Here are the two sequences first, since everything below refers to them.

Target, a HTH gntR-type domain-containing protein from Bacillaceae: MEYPLKLKSIKRKTLSDMVVDEIITLLTTGKLKPGDKLPSELELVEMLNVSRSVLREALISLETLGVIERRTKEGTFISHKIGTRPYHLMLLLQRI
Binder, the nanobody used as the starting design: QVQLQESGGGLVEAGGSLRLSCLGSGLIDDLLMMGWFRQAPGKEREFVASIFVISDSTNYADSVKGRFTISRDNAKNTVYLQMSSLKPEDTAVYYCAGIPKGSPRVWGQGTQVTVSS

Co-folded model of the target and the binder:
């Protein structure tokens, strides 16, 4: 059994990972700021042409990282606490 | 508020090409994504293509992949849809759409594309 080199083995990002990456990019460039409201799940599903389950997975990932906060009956917002956790700083620096 | 205006629609023979344009004005800095939808008579509006305003990452409906290309001109606040290898089933009103932070999505007025056989 032989392995290709890791550099030659292209790791495919899931659709969910791509959504997460795009939201992080919007944050690192200042297009989204702490406290901003994200578009609704319906709007994102339609504009991204992804399933609701793919989008929900991405939003759960972002929530777990502390990037977004869900507020009952108000929607989903960029956390005001962005940048207060070590992983936030590493994510922001890597994407600049 | 953001305003979107489409142009470039018209009549074209099957196999032909058209380029649609969508010019954004107003609070365009609020836009996170832009895209194209279409609606044929008696059918629901359907997704065609979208693009992120910063990364320029694109998404396409399977029915247009390989034939349509979405692109953006940062300097002109304009999104394009280059349509090639057009088929009669591509006949529809094409709508530009923009997603601002905080919803709801904004729409242009639409431009008619008619593909004759």
């Amino acid at each position: 059994m032989e392995y290709p080199l890791k550099l030659k083995s292209i790791k495919r990002k899931t659709l969910s990972d791509m959504v997460v990456d795009e939201i992080i990019t919007l944050l690192t460039t200042g297009k989204l700021k702490p406290g901003d409201k994200l578009p609704s799940e319906l709007e994102l599903v339609e504009m991204l042409n992804v399933s609701r389950s793919v989008l929900r997975e991405a939003l759960i990932s972002l929530e777990t990282l502390g990037v977004i906060e869900r507020r009952t009956k108000e929607g989903t917002f960029i956390s005001h606490k962005i940048g207060t956790r070590p992983y936030h700083l590493m994510l922001l620096l890597q994407r600049i | 508020q953001v305003q979107l205006q489409e142009s470039g629609g018209g009549l074209v023979e099957a196999g032909g090409s058209l380029r649609l344009s969508c010019l954004g004005s107003g609070l365009i800095d609020d836009l996170l994504m832009m895209g194209w939808f279409r609606q044929a008579p008696g059918k629901e509006r359907e997704f065609v293509a979208s693009i992120f305003v910063i990364s320029d990452s694109t998404n396409y409906a399977d029915s247009v992949k390989g034939r349509f290309t979405i692109s953006r001109d940062n300097a002109k606040n304009t999104v394009y849809l280059q349509m090639s290898s057009l088929k009669p089933e591509d006949t529809a009103v094409y709508y530009c759409a923009g997603i601002p932070k905080g919803s709801p999505r904004v729409w242009g007025q639409g431009t008619q594309v008619t593909v004759s056989s």

Numbering is simply sequential along each chain, so the nanobody positions won't match the usual antibody schemes. GntR-type domains are DNA-binding modules found in bacterial transcription regulators.

The site was made of two helical stretches and the loop between them. The first stretch offered target residues E22, I23, T25, L26 and T29, and the second E43, L44, E46, M47 and L48. The loop added K31, L32 and D36 to P39, with N49 just past the second helix. That is a greasy surface dotted with charge: acids on both helices, lysines and an aspartate in the loop.

In the starting nanobody, CDR1 residues L32 and M33 and CDR2 residues F52 and I54 covered the greasy parts, while S55 and S57 hydrogen-bonded to target E22. CDR3 supplied I99, K101, G102 and R105, and framework residues F37 and F47 reached the second helix.

Nothing here was tested at the bench: the structures are computed, and so is every effect on binding. Each candidate was compared with the parent, meaning the best design up to that point.

The first candidate carried S57T, in CDR2. S57 hydrogen-bonded to target E22. The mutation was predicted to neither stabilize nor destabilize the complex noticeably, so the parent stayed as it was. T57 kept the hydrogen bond and also packed against E22. Both side chains carry a hydroxyl, which probably explains why the swap was tolerated; the extra methyl group brought no visible gain.

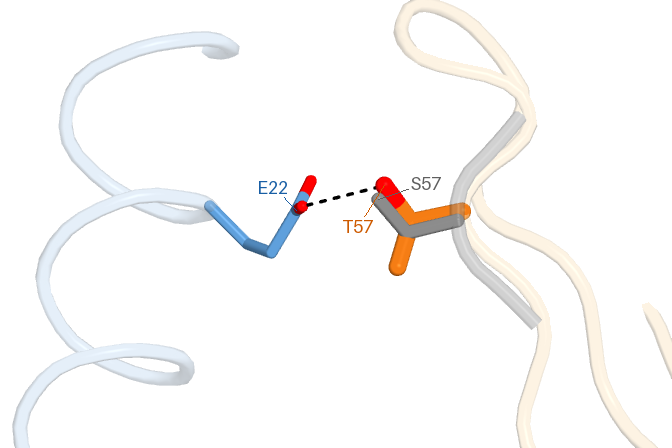
S57T, with the old side chain in gray, the new one in orange and target residue E22 in blue. Each close-up shows one of several predicted models, with close polar atoms joined by dashes; some don't hold up in repeat predictions, and the text doesn't count them.

Next was L31Q, in CDR1. L31 sat at the edge of the interface, with only a glancing contact to target K31. This mutation was predicted to destabilize the complex, and the parent was kept. Q31 had the same marginal contact, so the contacts don't account for the loss. Swapping a greasy side chain for a polar one may have mattered in a way they don't show.

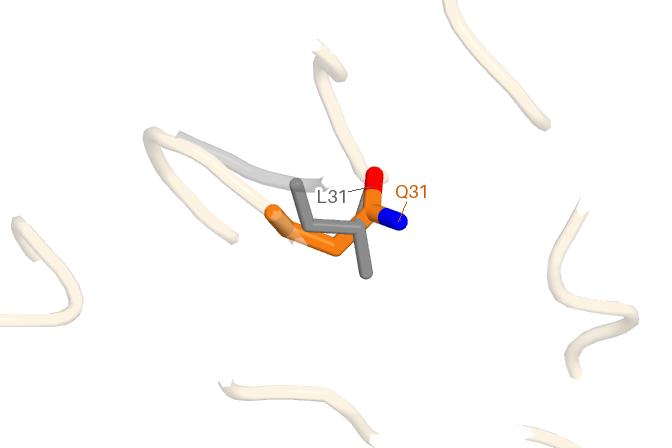
L31Q in close-up, with no target residue close enough to be drawn.

G102L changed a CDR3 glycine whose backbone hydrogen-bonded to the backbone of target K37. The candidate was predicted to strongly destabilize the complex, and L102 was not carried forward. The model found no binding arrangement it could trust, so there are no new contacts to read. A likely factor is size: leucine puts a bulky side chain where glycine has none.

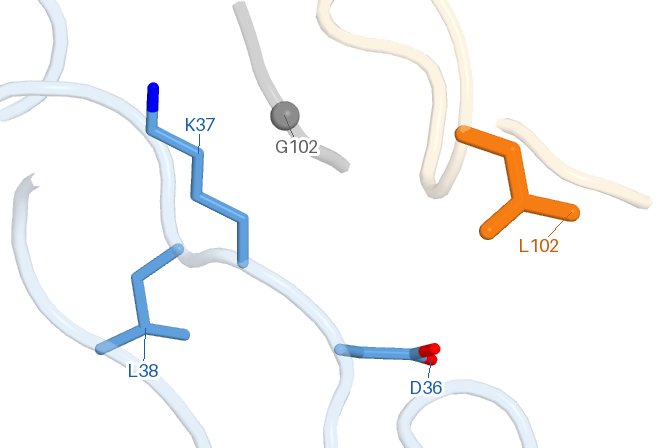
G102L laid onto the earlier design's pose, with target residues D36, K37 and L38.

R105K also fell in CDR3. R105 made a salt bridge with target E46 and packed against E43, E46 and M47. Swapping it for lysine was predicted to stabilize the complex, so K105 became part of the new parent. The salt bridge with E46 and the packing on M47 remained, and the residue's backbone now hydrogen-bonded to E43. Both side chains are positively charged, which suits this acidic patch, but charge alone doesn't explain why lysine came out ahead.

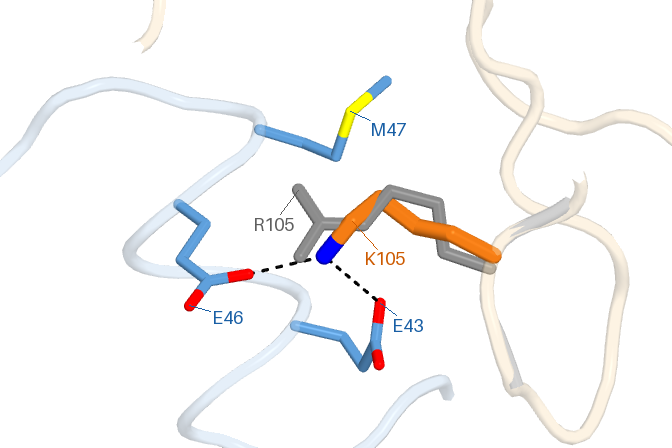
R105K with target residues E43, E46 and M47.

F52W followed, in CDR2. In the parent, F52 packed against target E22, L26 and L48. The mutation was predicted to stabilize the complex, and W52 was carried forward alongside K105. W52 held all three contacts and added I23. The larger aromatic surface probably covers more of this mostly greasy patch.

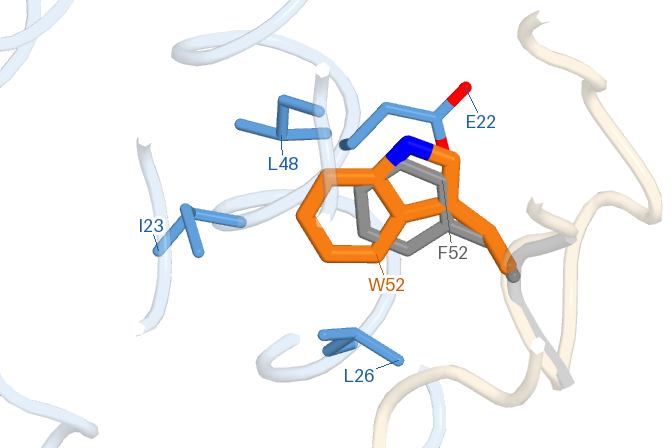
F52W with target residues E22, I23, L26 and L48.

I28D came next, near the start of CDR1. I28 made only slight contact with target K31. Despite the lysine nearby, putting an acid here was predicted to destabilize the complex, and the parent was unchanged. D28 had no steady contact with the target at all. Elsewhere, K105 lost a salt bridge with E43, while binder K101 no longer sat close to the like-charged K33 of the target. One possible reason is the cost of replacing a greasy side chain with a charged one that found no partner.

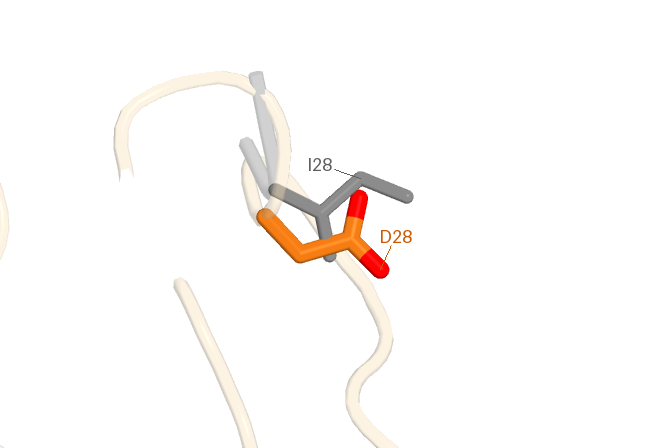
I28D in close-up, with no target residue close enough to be drawn.

With S55H the change returned to CDR2. S55 hydrogen-bonded to target E22. The candidate was predicted to strongly destabilize the complex, so serine stayed. No trustworthy bound pose came out of the model, which leaves the fate of that hydrogen bond unknown. Histidine is much larger than serine, and lack of room is a reasonable guess.

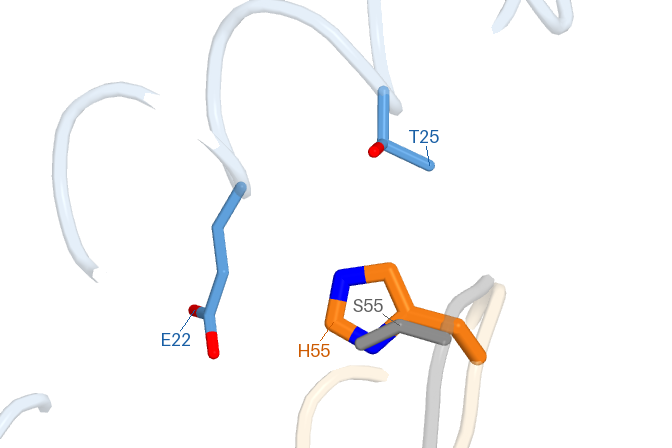
S55H with target residues E22 and T25.

L31P revisited the CDR1 position that only grazed target K31. Proline was predicted to strongly destabilize the complex, and L31 was retained. Again the model gave no dependable pose. The original contact was too slight for its loss to explain such a large effect; proline's ring restricts the backbone, so a disturbed loop is a plausible cause, though an unproven one.

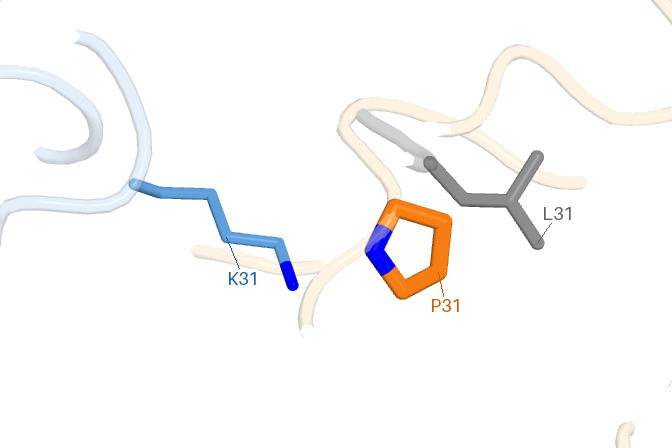
L31P laid onto the earlier design's pose, with target residue K31.

P104L did the reverse, removing a proline from CDR3. P104 had little more than a passing contact with target E43. The mutation was predicted to strongly destabilize the complex, and the parent kept its proline. The bound arrangement could not be modelled with any confidence. So slight a contact can't explain the size of the drop, and the cause remains open.

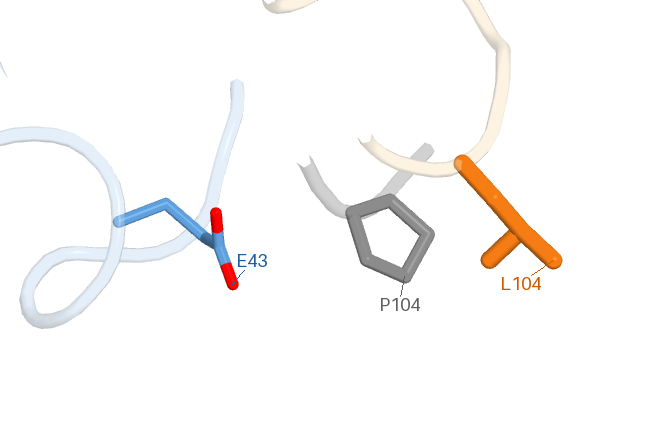
P104L laid onto the earlier design's pose, with target residue E43.

K101N was also a CDR3 change. K101 hydrogen-bonded to the backbone of target K31, formed a salt bridge with D36, packed against L32 and D36, and sat near the like-charged K33. Asparagine was predicted to strongly destabilize the complex, so K101 stayed. N101 kept the hydrogen bond to K31's backbone, gained one to D36 and still packed there. The salt bridge was gone, as were W52's contact with I23 and K105's salt bridge with E43, while F37 gained packing on E46. It is tempting to blame the lost charge, but these contacts don't settle the matter.

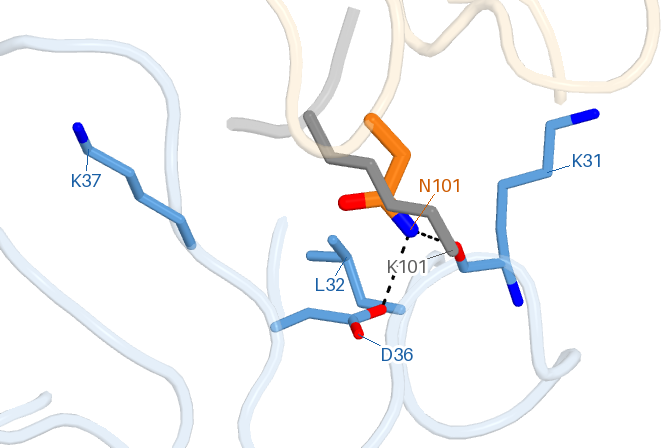
K101N with target residues K31, L32, D36 and K37.

L32F enlarged a CDR1 side chain. Binder L32 packed against target L26, L32 and P39. The candidate was predicted to strongly destabilize the complex, and the parent held. F32 still touched the target's L32 and P39 and picked up L38, but lost L26. K101 also moved out of range of the like-charged K33, which should have been no handicap. Phenylalanine is greasy too, so its larger, flat ring may simply have fitted this pocket less well.

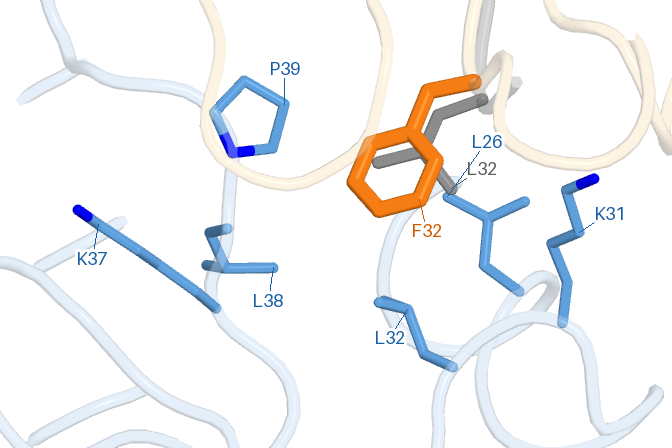
L32F with target residues L26, K31, L32, K37, L38 and P39.

G35S added a small polar side chain at the end of CDR1, where G35 only just met target M47. It was predicted to leave the complex about as stable as before, so glycine remained. S35 hydrogen-bonded to the backbone of M47 and packed against that residue. N59 gained a hydrogen bond to L48's backbone, and A97 now packed on M47. In exchange, S50 lost both its hydrogen bond and its packing at M47, and K105 lost its salt bridge with E43. The gains and losses may roughly have cancelled.

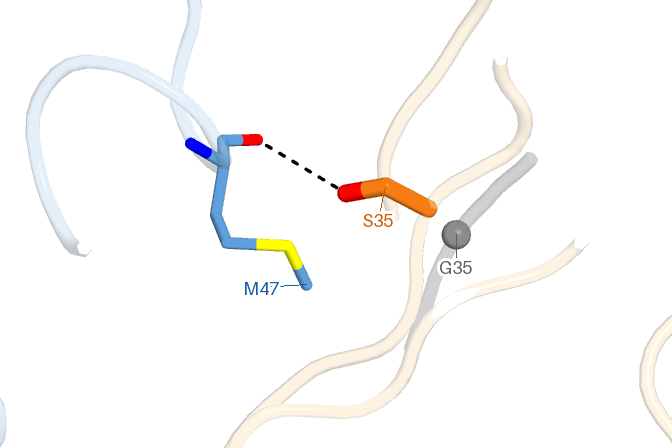
G35S with target residue M47.

G35W tried a far larger side chain at the same spot, again replacing that slight contact with target M47. Here the mutation was predicted to strongly destabilize the complex, and G35 was kept. No reliable pose emerged. Since serine was tolerated at this position, the bulk of tryptophan is the likely problem.

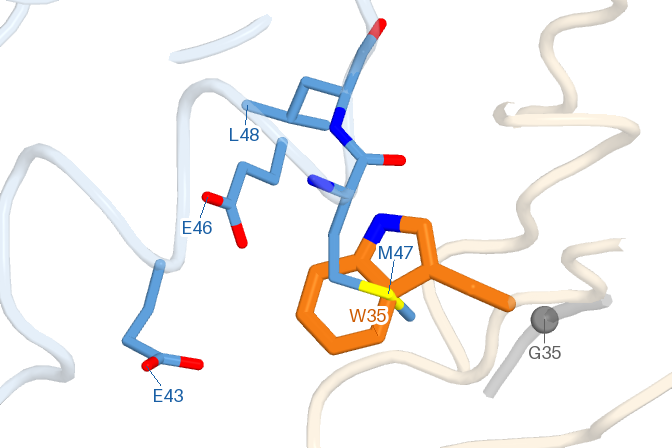
G35W laid onto the earlier design's pose, with target residues E43, E46, M47 and L48.

I99L was a subtle change in CDR3. I99 packed against target P39, E43 and M47. Leucine was predicted to stabilize the complex, so L99 joined K105 and W52 in the parent. It touched the same three residues. The two side chains are equally greasy and differ only in where they branch, so the contacts don't explain the gain; a slightly better fit is possible.

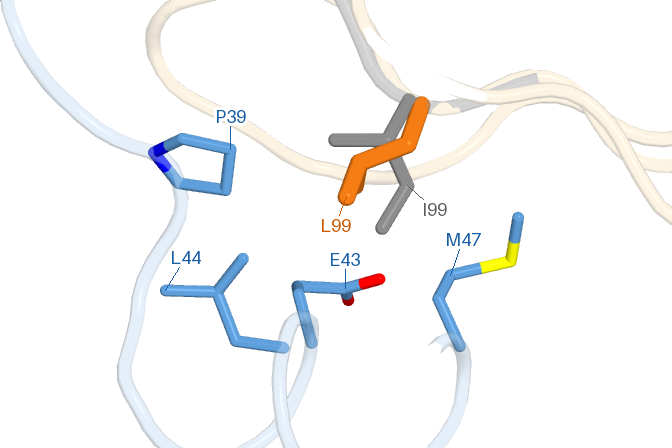
I99L with target residues P39, E43, L44 and M47.

L31V brought a third mutation to the CDR1 position beside target K31, where L31 had only its marginal contact. Valine was predicted to make no real difference to the stability of the complex, and leucine stayed. V31 grazed K31 in the same way. A somewhat smaller greasy side chain seems acceptable here.

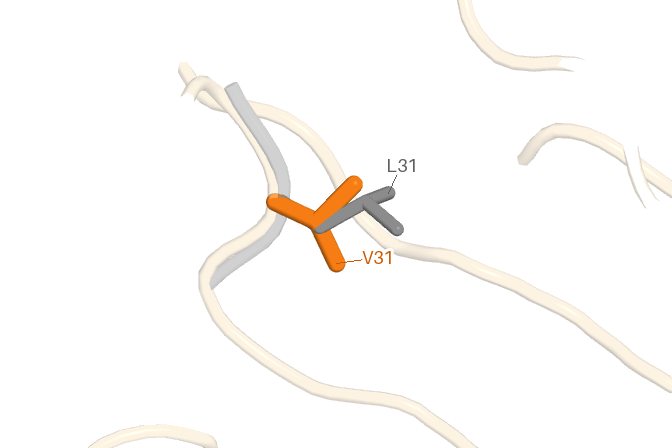
L31V in close-up, with no target residue close enough to be drawn.

K105R put arginine back into the parent, now with W52 and L99 present. K105 made salt bridges with target E43 and E46, packed against E43 and M47, and hydrogen-bonded to E43 through its backbone. The reversal was predicted to neither stabilize nor destabilize the complex appreciably, so lysine remained. R105 kept all of those contacts and added packing on E46. With the positive charge preserved, the two residues looked interchangeable in this background.

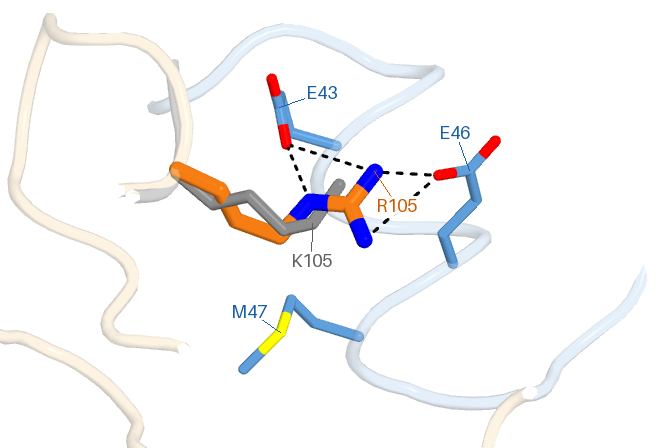
K105R with target residues E43, E46 and M47.

K101L returned to the CDR3 lysine. K101 hydrogen-bonded to the backbone of target K31, packed against L32 and D36, and formed a salt bridge with D36. Leucine was predicted to leave the stability of the complex about unchanged, and K101 was kept. L101 retained only the packing on D36, while the backbone of binder L31 gained a hydrogen bond to K31. Losing the salt bridge is therefore not enough to explain the poor result with asparagine, although that candidate was built on an earlier parent.

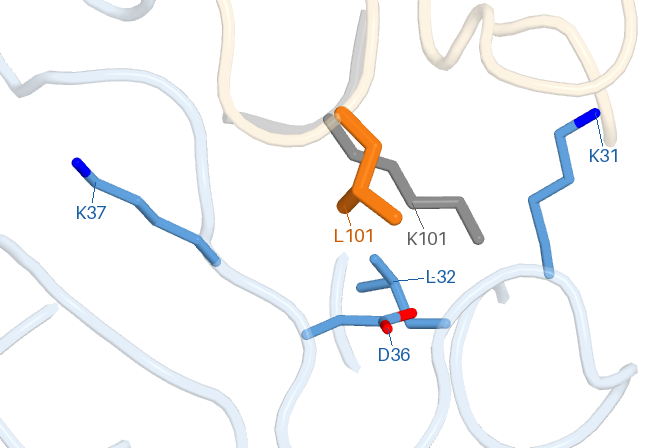
K101L with target residues K31, L32, D36 and K37.

S55F placed a large aromatic residue where S55 hydrogen-bonded to target E22. It was predicted to strongly destabilize the complex, and serine stayed in the parent. The nanobody shifted on the target, leaving F55 against K13, D17 and D21. The hydrogen bond to E22 was lost, along with L32's packing on L26 and K105's packing on E43. As with histidine, size is the probable culprit.

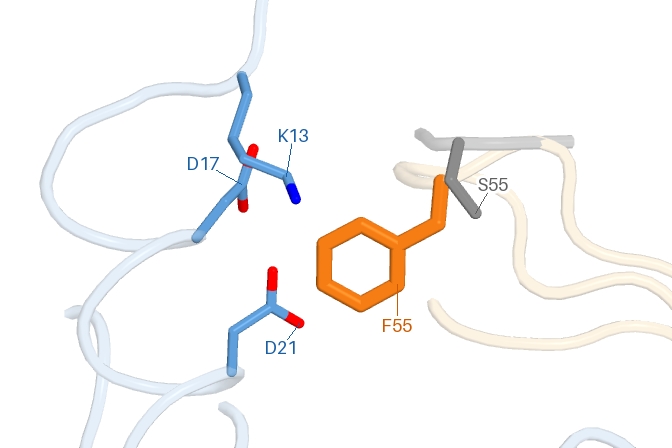
S55F, with the old binder laid onto the new pose and target residues K13, D17 and D21.

W52L removed the aromatic ring from the CDR2 position. W52 packed against target E22, I23, L26 and L48. The mutation was predicted to strongly destabilize the complex, so tryptophan stayed. L52 reached only E22 and L26. I54 also lost packing on L26, S55 its hydrogen bond to E22, and K101 its hydrogen bond to K31's backbone, while binder L32 gained packing on K31. Leucine is greasy but smaller, so the lost aromatic surface probably mattered.

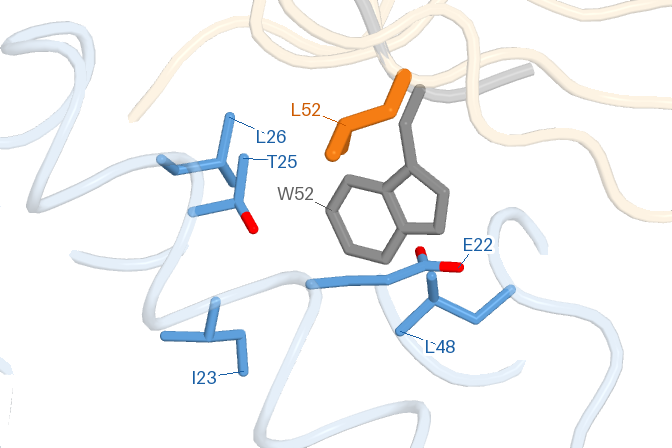
W52L with target residues E22, I23, T25, L26 and L48.

That left the last parent as the best design overall: the starting nanobody with R105K + F52W + I99L. Together the three mutations were predicted to strongly stabilize the complex relative to the start, and the model was confident of the interface.

Best design: QVQLQESGGGLVEAGGSLRLSCLGSGLIDDLLMMGWFRQAPGKEREFVASIWVISDSTNYADSVKGRFTISRDNAKNTVYLQMSSLKPEDTAVYYCAGLPKGSPKVWGQGTQVTVSS

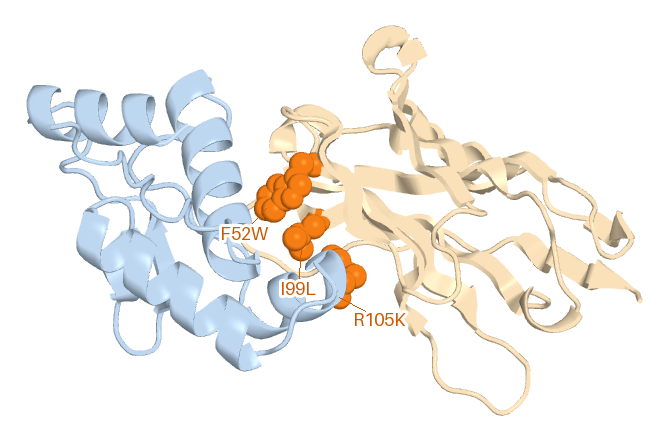
The whole final complex, with the target in pale blue, the binder in pale orange and the side chains that differ from the start as orange spheres.

As for what this target wants from a binder, the predictions favored a large aromatic at position 52, over target E22, I23, L26 and L48: tryptophan came out ahead of phenylalanine, and leucine fell far behind. Position 99, facing P39, E43 and M47, took a greasy side chain, with leucine preferred to isoleucine. Position 105 suited a positive charge beside E43 and E46. Lysine beat arginine in the starting design but only matched it later, and no neutral residue was tried.

Small residues were favored at several points. Position 55 did best with serine, near E22, and badly with histidine or phenylalanine. Serine and threonine were equivalent at 57. Position 35 accepted glycine or serine but not tryptophan, and G102 did not tolerate leucine.

In CDR1, leucine was preferred to phenylalanine at 32, against L26, L32 and P39 of the target. At 31, leucine and valine were equivalent, glutamine was worse and proline much worse. Isoleucine was better than aspartate at 28, so a nearby target lysine was not reason enough to add an acid. P104 was best left alone, at least against leucine.

Position 101 is the one to treat carefully. Lysine and leucine scored alike while asparagine did badly, so the salt bridge with D36 looks dispensable, and the contacts don't say why asparagine failed. D29, M33, F37, F47, S50 and I54 also touched the target but were never varied, so their importance is untested even in the model.